# A nanobody against a Cronobacter phage tail assembly protein

Our target was a phage tail assembly protein from Cronobacter, or possibly one domain of it, with this sequence: MTQTNENTVTLVNPVKRGEQEISTITVIKPNAGTLRGVGLAALATCEVDALIKVLPRMTYPNLTEQEVIALELPDLMALAGKVVGFLSPTSEA

The starting binder was a nanobody of 119 residues: QVQLVESGGGLVQAGGSLRLSCAASGITGRIYAMGWYRQAPGKERELVAGIEWESGSTYYADSVKGRFTISRDNAKNTVYLQMNSLKPEDTAVYYCAAFILDRTLRVYWGQGTQVTVSS

Let's begin with the site, numbering sequentially along each chain. The nanobody lay against a largely helical surface, with the target's Leu73 and Met77 forming a hydrophobic patch. Binder residues Tyr32, Ala33 and Glu52 touched Leu73, while Ala33, Tyr37, Leu47 and Phe99 gathered around Met77. CDR3 ran alongside target residues Cys46 to Val48, making backbone hydrogen bonds and a salt bridge.

All the structures and effects on binding here came from computation, and none was measured. Each candidate was built on the running best and compared with it.

## 1. E52W

With E52W, computed binding went down. The binder's Glu52, in CDR2, had rested against target Leu73, and with tryptophan there the complex could not be modelled reliably. A large aromatic ring might seem a natural partner for leucine, but perhaps there was too little room. The starting design remained the running best.

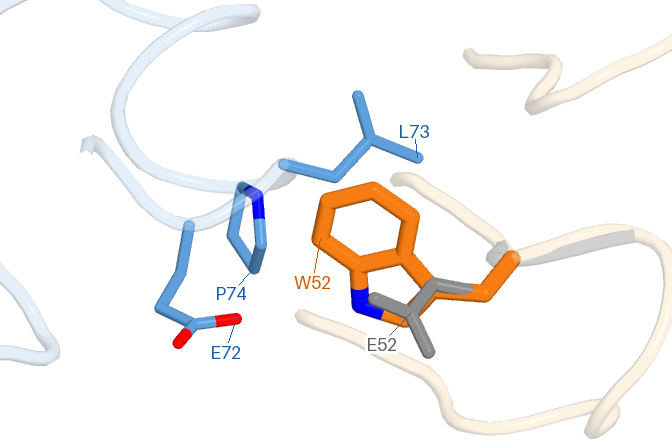
E52W is laid onto the earlier design's pose near target Glu72, Leu73 and Pro74, with the old side chain gray, the new one orange and the target's residues blue. Dashes in these pictures mark polar contacts in a single prediction; some don't hold up in repeat predictions, and the text doesn't count them.

## 2. T104K

With T104K, computed binding went up. Thr104, in CDR3, had only grazed the target's Asp49, whereas lysine formed a salt bridge with it. A longer, positively charged side chain could evidently make use of an acidic neighbor, which probably explains the gain. We carried T104K forward.

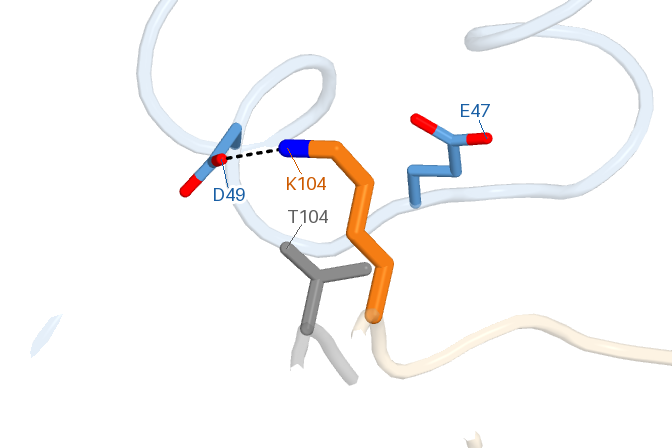
T104K is shown with target Glu47 and Asp49.

## 3. F99Y+V107L

The CDR3 pair F99Y+V107L ranked higher. Phe99 had been touching the target's Met77. Tyrosine kept that contact, added Cys46 and Val48, and hydrogen-bonded to the backbone of Cys46. Leu107 lay against Cys46 as valine had, and made a backbone-to-backbone hydrogen bond with target Thr45.

There were shifts elsewhere, too. The binder's Glu52 moved from target Leu73 to Pro74, close to the like charge of Glu72. Binder Tyr59 picked up target Ala78, and binder Arg45 lost a backbone hydrogen bond with target Lys82. The tyrosine hydroxyl is a tempting explanation, but the two substitutions came together, so neither can take the credit alone. Both joined the running best.

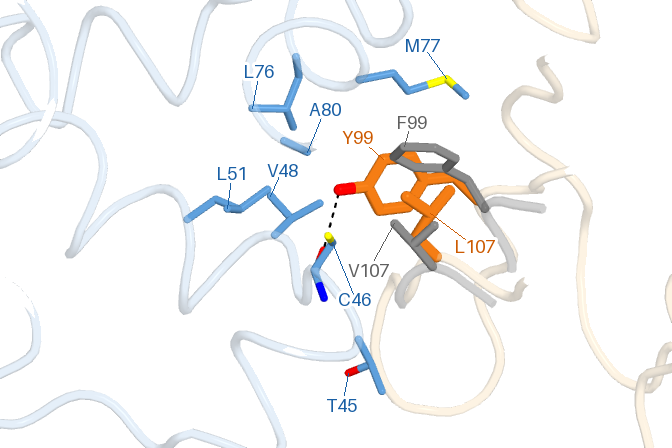
F99Y+V107L is shown among target residues including Thr45, Cys46, Val48 and Met77.

## 4. L107H

L107H was computed to be strongly unfavorable. In CDR3, Leu107 had combined a backbone hydrogen bond to target Thr45 with contact against Cys46, and the histidine variant gave no dependable structure of the complex. Histidine has the same backbone, so the trouble presumably lay in its polar, rigid ring. Leucine stayed.

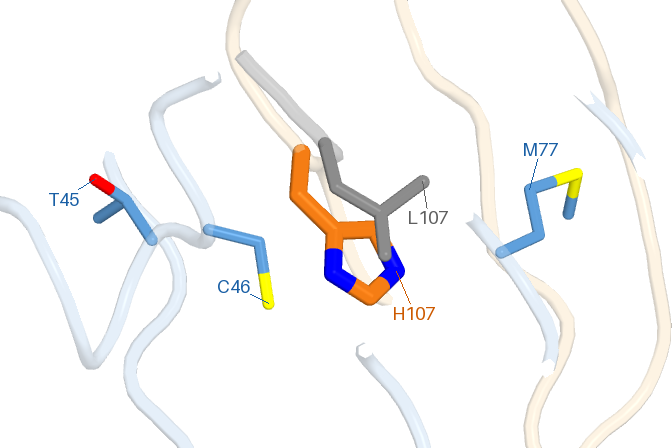
L107H is shown with target Thr45, Cys46 and Met77.

## 5. Y32N+G35K

Predicted binding was much weaker with Y32N+G35K, both in CDR1. Tyr32 had covered the target's Leu73, and Gly35 had just brushed Met77. The variant's placement on the target was uncertain. Asparagine may have given up useful hydrophobic contact, or lysine may have forced bulk and charge into a tight, nonpolar space. We could not separate the two, and neither was kept.

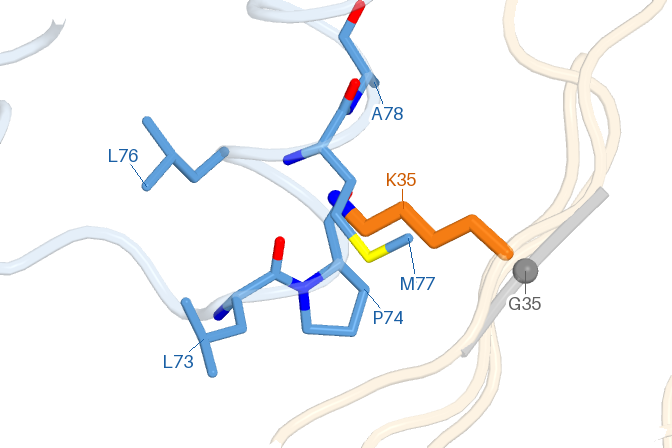
G35K is laid onto the earlier design's pose near target Leu73, Pro74, Leu76, Met77 and Ala78.

## 6. M34T

M34T left computed binding about where it was. Methionine and threonine at this CDR1 position each made only glancing contact with target Met77. Elsewhere, the binder's Glu44 gained a contact with target Glu6, to no evident benefit. Residue 34 normally points into a nanobody's own core, which would fit its small influence here. The running best kept methionine.

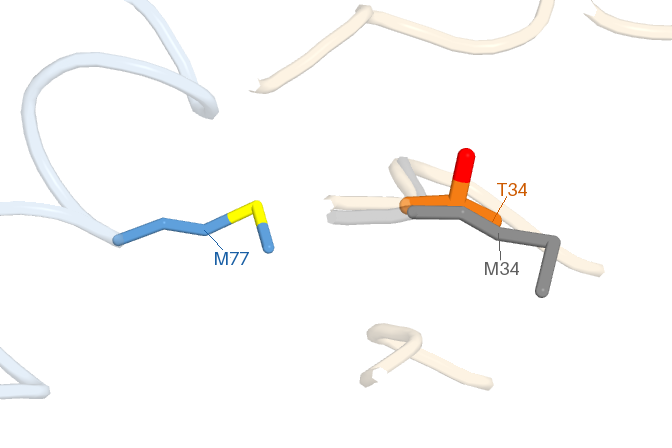
M34T is shown beside target Met77.

## 7. Y99I

The modelled interaction got weaker with Y99I. The binder's Tyr99 had spanned target Cys46, Val48 and Met77. Isoleucine touched Leu73 and Met77, but lost the other two contacts and the hydrogen bond to the Cys46 backbone.

Notice how the effect spread along CDR3. Lys104 lost its salt bridge with target Asp49, and Leu107 switched its backbone hydrogen bond from target Thr45 to Cys46. This suggests that tyrosine helped to position the whole loop, and it was retained.

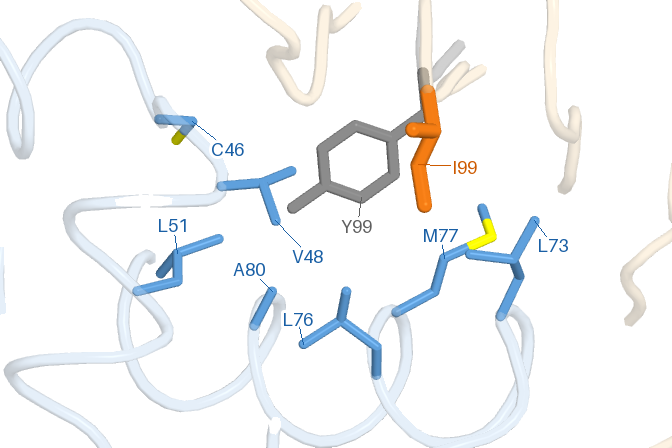
Y99I is shown among target residues including Cys46, Val48, Leu73 and Met77.

## 8. Y59N

Predicted binding was stronger with Y59N. Tyr59, in CDR2, had lain against the target's Val12, Pro74 and Ala78. Asparagine kept the first two contacts and formed hydrogen bonds with target Asp75 and the backbone of Thr10. The candidate came out ahead even though the binder's Arg106 lost its salt bridge with target Glu47. The new hydrogen bonds might have helped, or a smaller side chain might simply have fitted better. Y59N was carried forward.

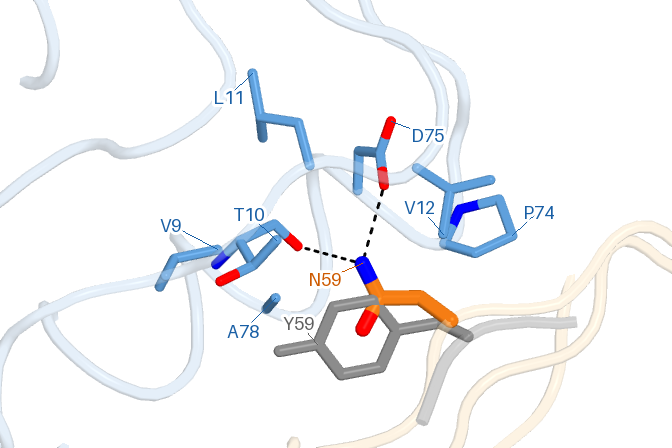
Y59N is shown among target residues including Thr10, Val12, Pro74, Asp75 and Ala78.

## 9. L107S

With L107S, computed binding went down sharply. The binder's Leu107 had sat against target Cys46 while its backbone bonded to Thr45, and with serine no convincing arrangement emerged. Small serine and larger histidine had now both fared badly where valine and leucine were accommodated. The likeliest reading is that this position needed a nonpolar side chain. Leucine remained.

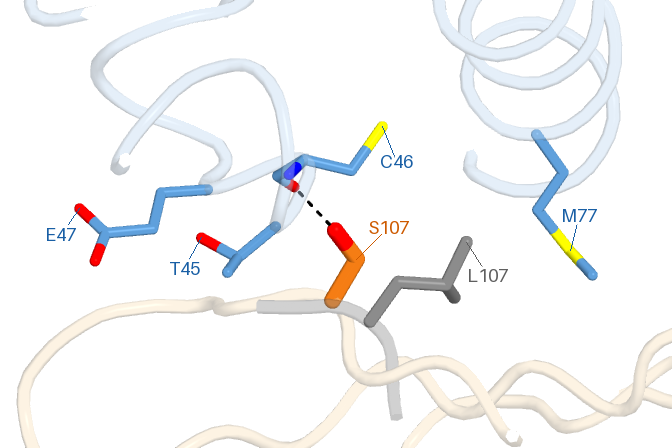
L107S is shown with target Thr45, Cys46, Glu47 and Met77.

## 10. E52R+R106Q

E52R+R106Q ranked far lower. In CDR2, Glu52 had touched target Pro74 near the negatively charged Glu72, and in CDR3, Arg106 had leaned on target Thr45 and Glu47. Reversing the charge at 52 looks attractive on paper, yet this variant could not be placed with confidence. Arginine may have been too bulky there, or losing the positive charge at 106 may have been costly. Both substitutions were dropped.

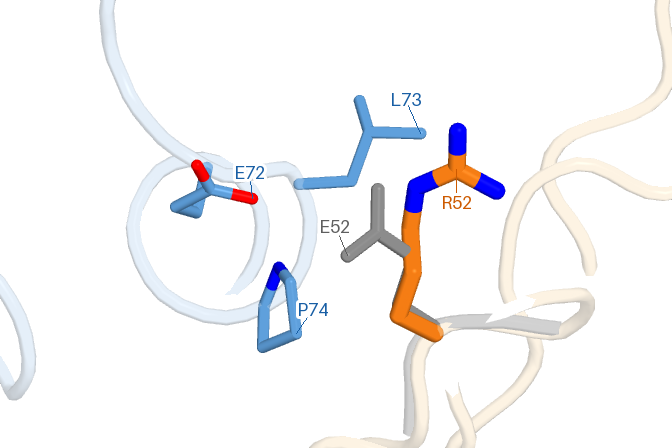
E52R is laid onto the earlier design's pose near target Glu72, Leu73 and Pro74.

## 11. Y99V

Y99V made the modelled interaction much weaker. It removed the CDR3 ring that joined target Cys46, Val48 and Met77, along with the hydroxyl that bonded to the Cys46 backbone, and left no trustworthy model of the complex. Valine is smaller than isoleucine and was more damaging. Hydrophobicity alone was apparently not enough without reach, and Tyr99 stayed.

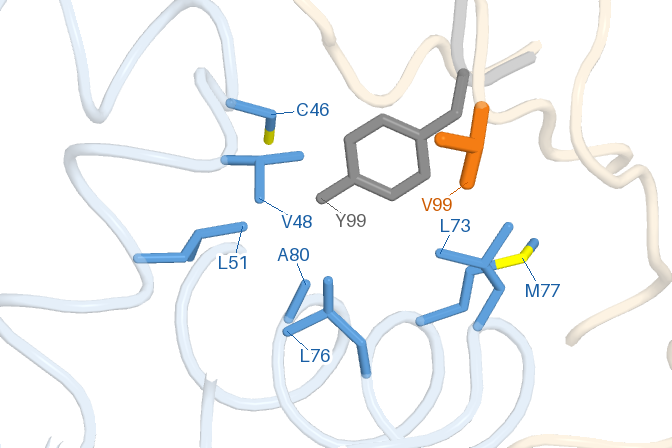
Y99V is shown among target residues including Cys46, Val48, Leu76 and Met77.

## 12. G50L

G50L was computed to be very unfavorable. Gly50, in CDR2, had made only faint contact with the target's Pro74 and Met77, and with leucine the binding geometry became uncertain. A faint contact need not mean spare room. Glycine probably let the target's helix approach more closely than leucine could allow, and the running best kept it.

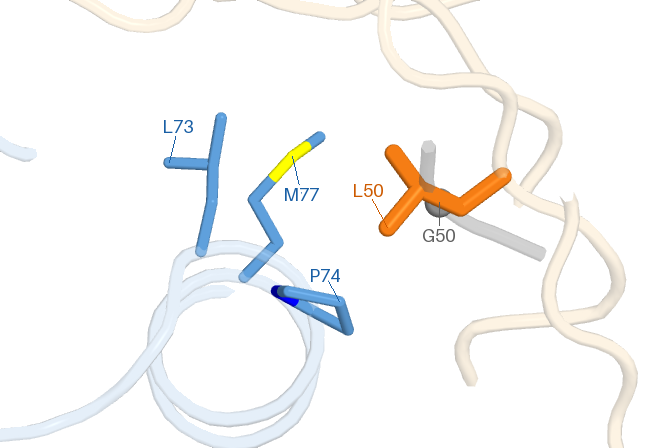
G50L is shown with target Leu73, Pro74 and Met77.

## 13. Y99R+K104L

Computed binding went down steeply with Y99R+K104L. These CDR3 substitutions replaced both Tyr99, with its contacts to target Cys46, Val48 and Met77, and Lys104, which had touched target Glu47 and formed the salt bridge with Asp49. No reliable complex resulted. Putting charge among nonpolar residues and a hydrocarbon beside acidic ones could each have hurt, though their shares were unknown. Neither was adopted.

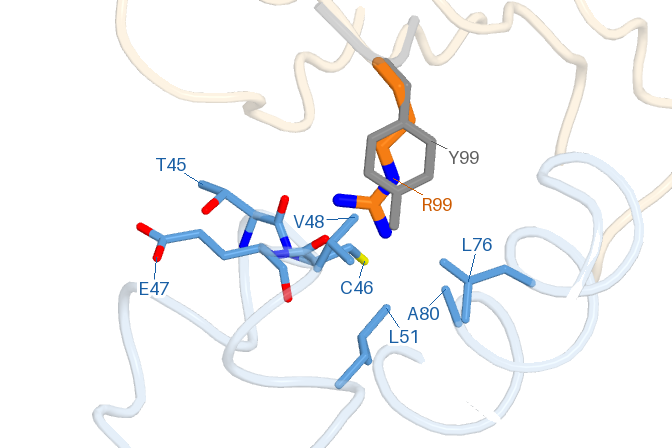
Y99R is laid onto the earlier design's pose among target residues including Cys46, Val48, Leu51 and Leu76.

## 14. L105F

L105F ranked about level with the running best. Like leucine, phenylalanine at this CDR3 position touched target Val48 and made a backbone hydrogen bond with it. The ring also reached target Leu73, but that extra contact brought no clear gain. Either hydrophobic side chain seemed to serve, and Leu105 remained.

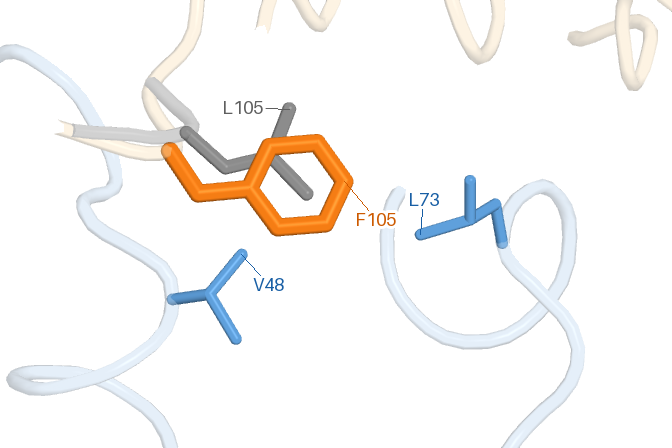
L105F is shown with target Val48 and Leu73.

## 15. E52W+R106A

With E52W+R106A, predicted binding was far weaker. The binder's Glu52 had been against target Pro74, and its Arg106 against Thr45 and Glu47, but the variant's pose was too uncertain to interpret. Tryptophan alone had been unfavorable in the starting design, so it may have contributed again. Shortening residue 106 could have added to the loss, although that was not tested separately. The pair was set aside.

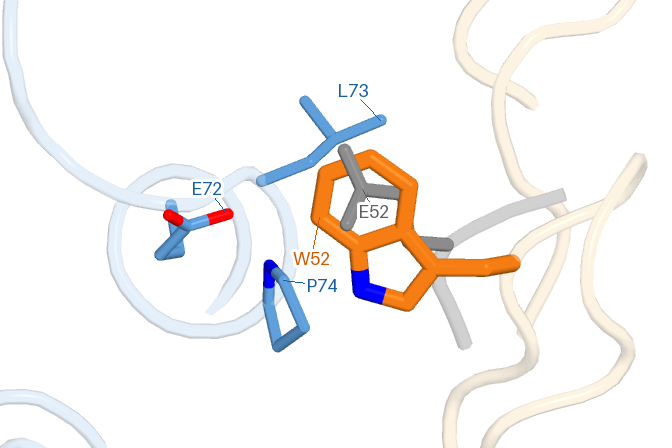
E52W is shown with target Glu72, Leu73 and Pro74.

## 16. R106K

R106K was computed to be roughly neutral. Lysine at this CDR3 position touched target Thr45 and Glu47, just as arginine had. A long, positively charged side chain seemed sufficient, without any special need for the guanidinium group. Arginine stayed in the running best.

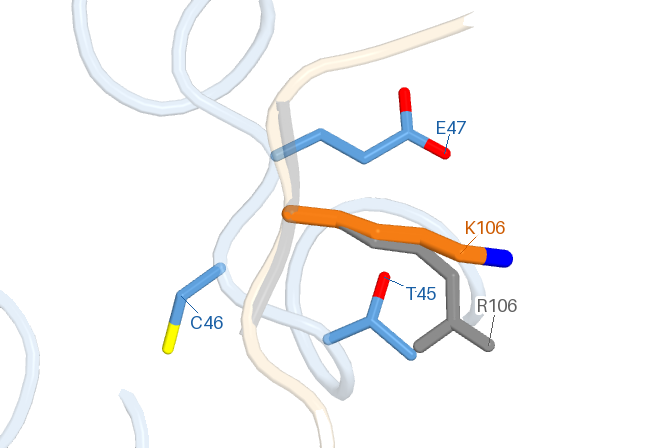
R106K is shown with target Thr45, Cys46 and Glu47.

## 17. N59I

Predicted binding was essentially unchanged with N59I. Isoleucine in CDR2 preserved the contacts with target Val12 and Pro74, but lost the hydrogen bonds to Thr10 and Asp75. Those bonds therefore seemed dispensable. Asparagine's earlier advantage may have come from being smaller than tyrosine, or isoleucine may have compensated through hydrophobic contact. Asn59 was retained.

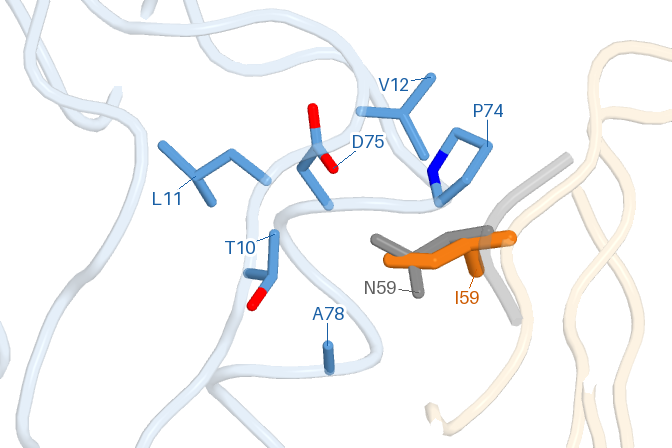
N59I is shown among target residues including Thr10, Val12, Pro74 and Asp75.

## The final design

The best design overall was candidate 8, carrying Y59N+F99Y+T104K+V107L, and it ranked far higher than the start. Its sequence was: QVQLVESGGGLVQAGGSLRLSCAASGITGRIYAMGWYRQAPGKERELVAGIEWESGSTNYADSVKGRFTISRDNAKNTVYLQMNSLKPEDTAVYYCAAYILDRKLRLYWGQGTQVTVSS

Its interface was predicted with confidence and extended beyond the loops into the nanobody's framework. There, Tyr37 and Trp109 hydrogen-bonded to the backbones of target Met77 and Ala44, respectively, while Gln39 bonded to target Thr90 and Asp62 to target Thr10.

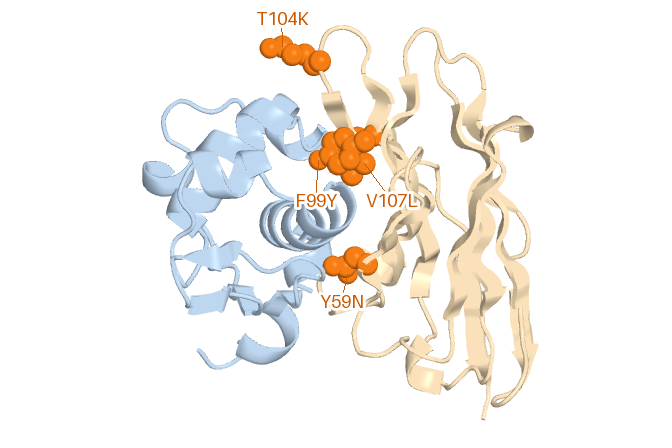
The whole final complex is shown with the target pale blue, the binder pale orange and the side chains that differ from the start as orange spheres.

## What this target wants from a binder

The predictions favored a CDR3 fitted closely along target residues Thr45 to Asp49. That meant tyrosine at binder position 99, reaching from Met77 to the Cys46 backbone, and lysine at 104, paired with Asp49. It also meant a nonpolar side chain such as leucine at 107. Position 105 accepted leucine or phenylalanine, and 106 accepted arginine or lysine.

In CDR2, the predictions favored glycine at 50 and a medium-sized residue, asparagine or isoleucine, at 59. The binder's Tyr32, Ala33, Tyr37 and Leu47 covered the target's hydrophobic patch, though none was tested alone.

The changes to avoid, by these computations, were shorter aliphatic side chains at binder position 99, polar ones at 107 and added bulk at 50. Large residues at 52 also fared poorly, with tryptophan giving the only separate evidence. Substitutions at 32 and 35 deserve caution, since they were unfavorable as a pair.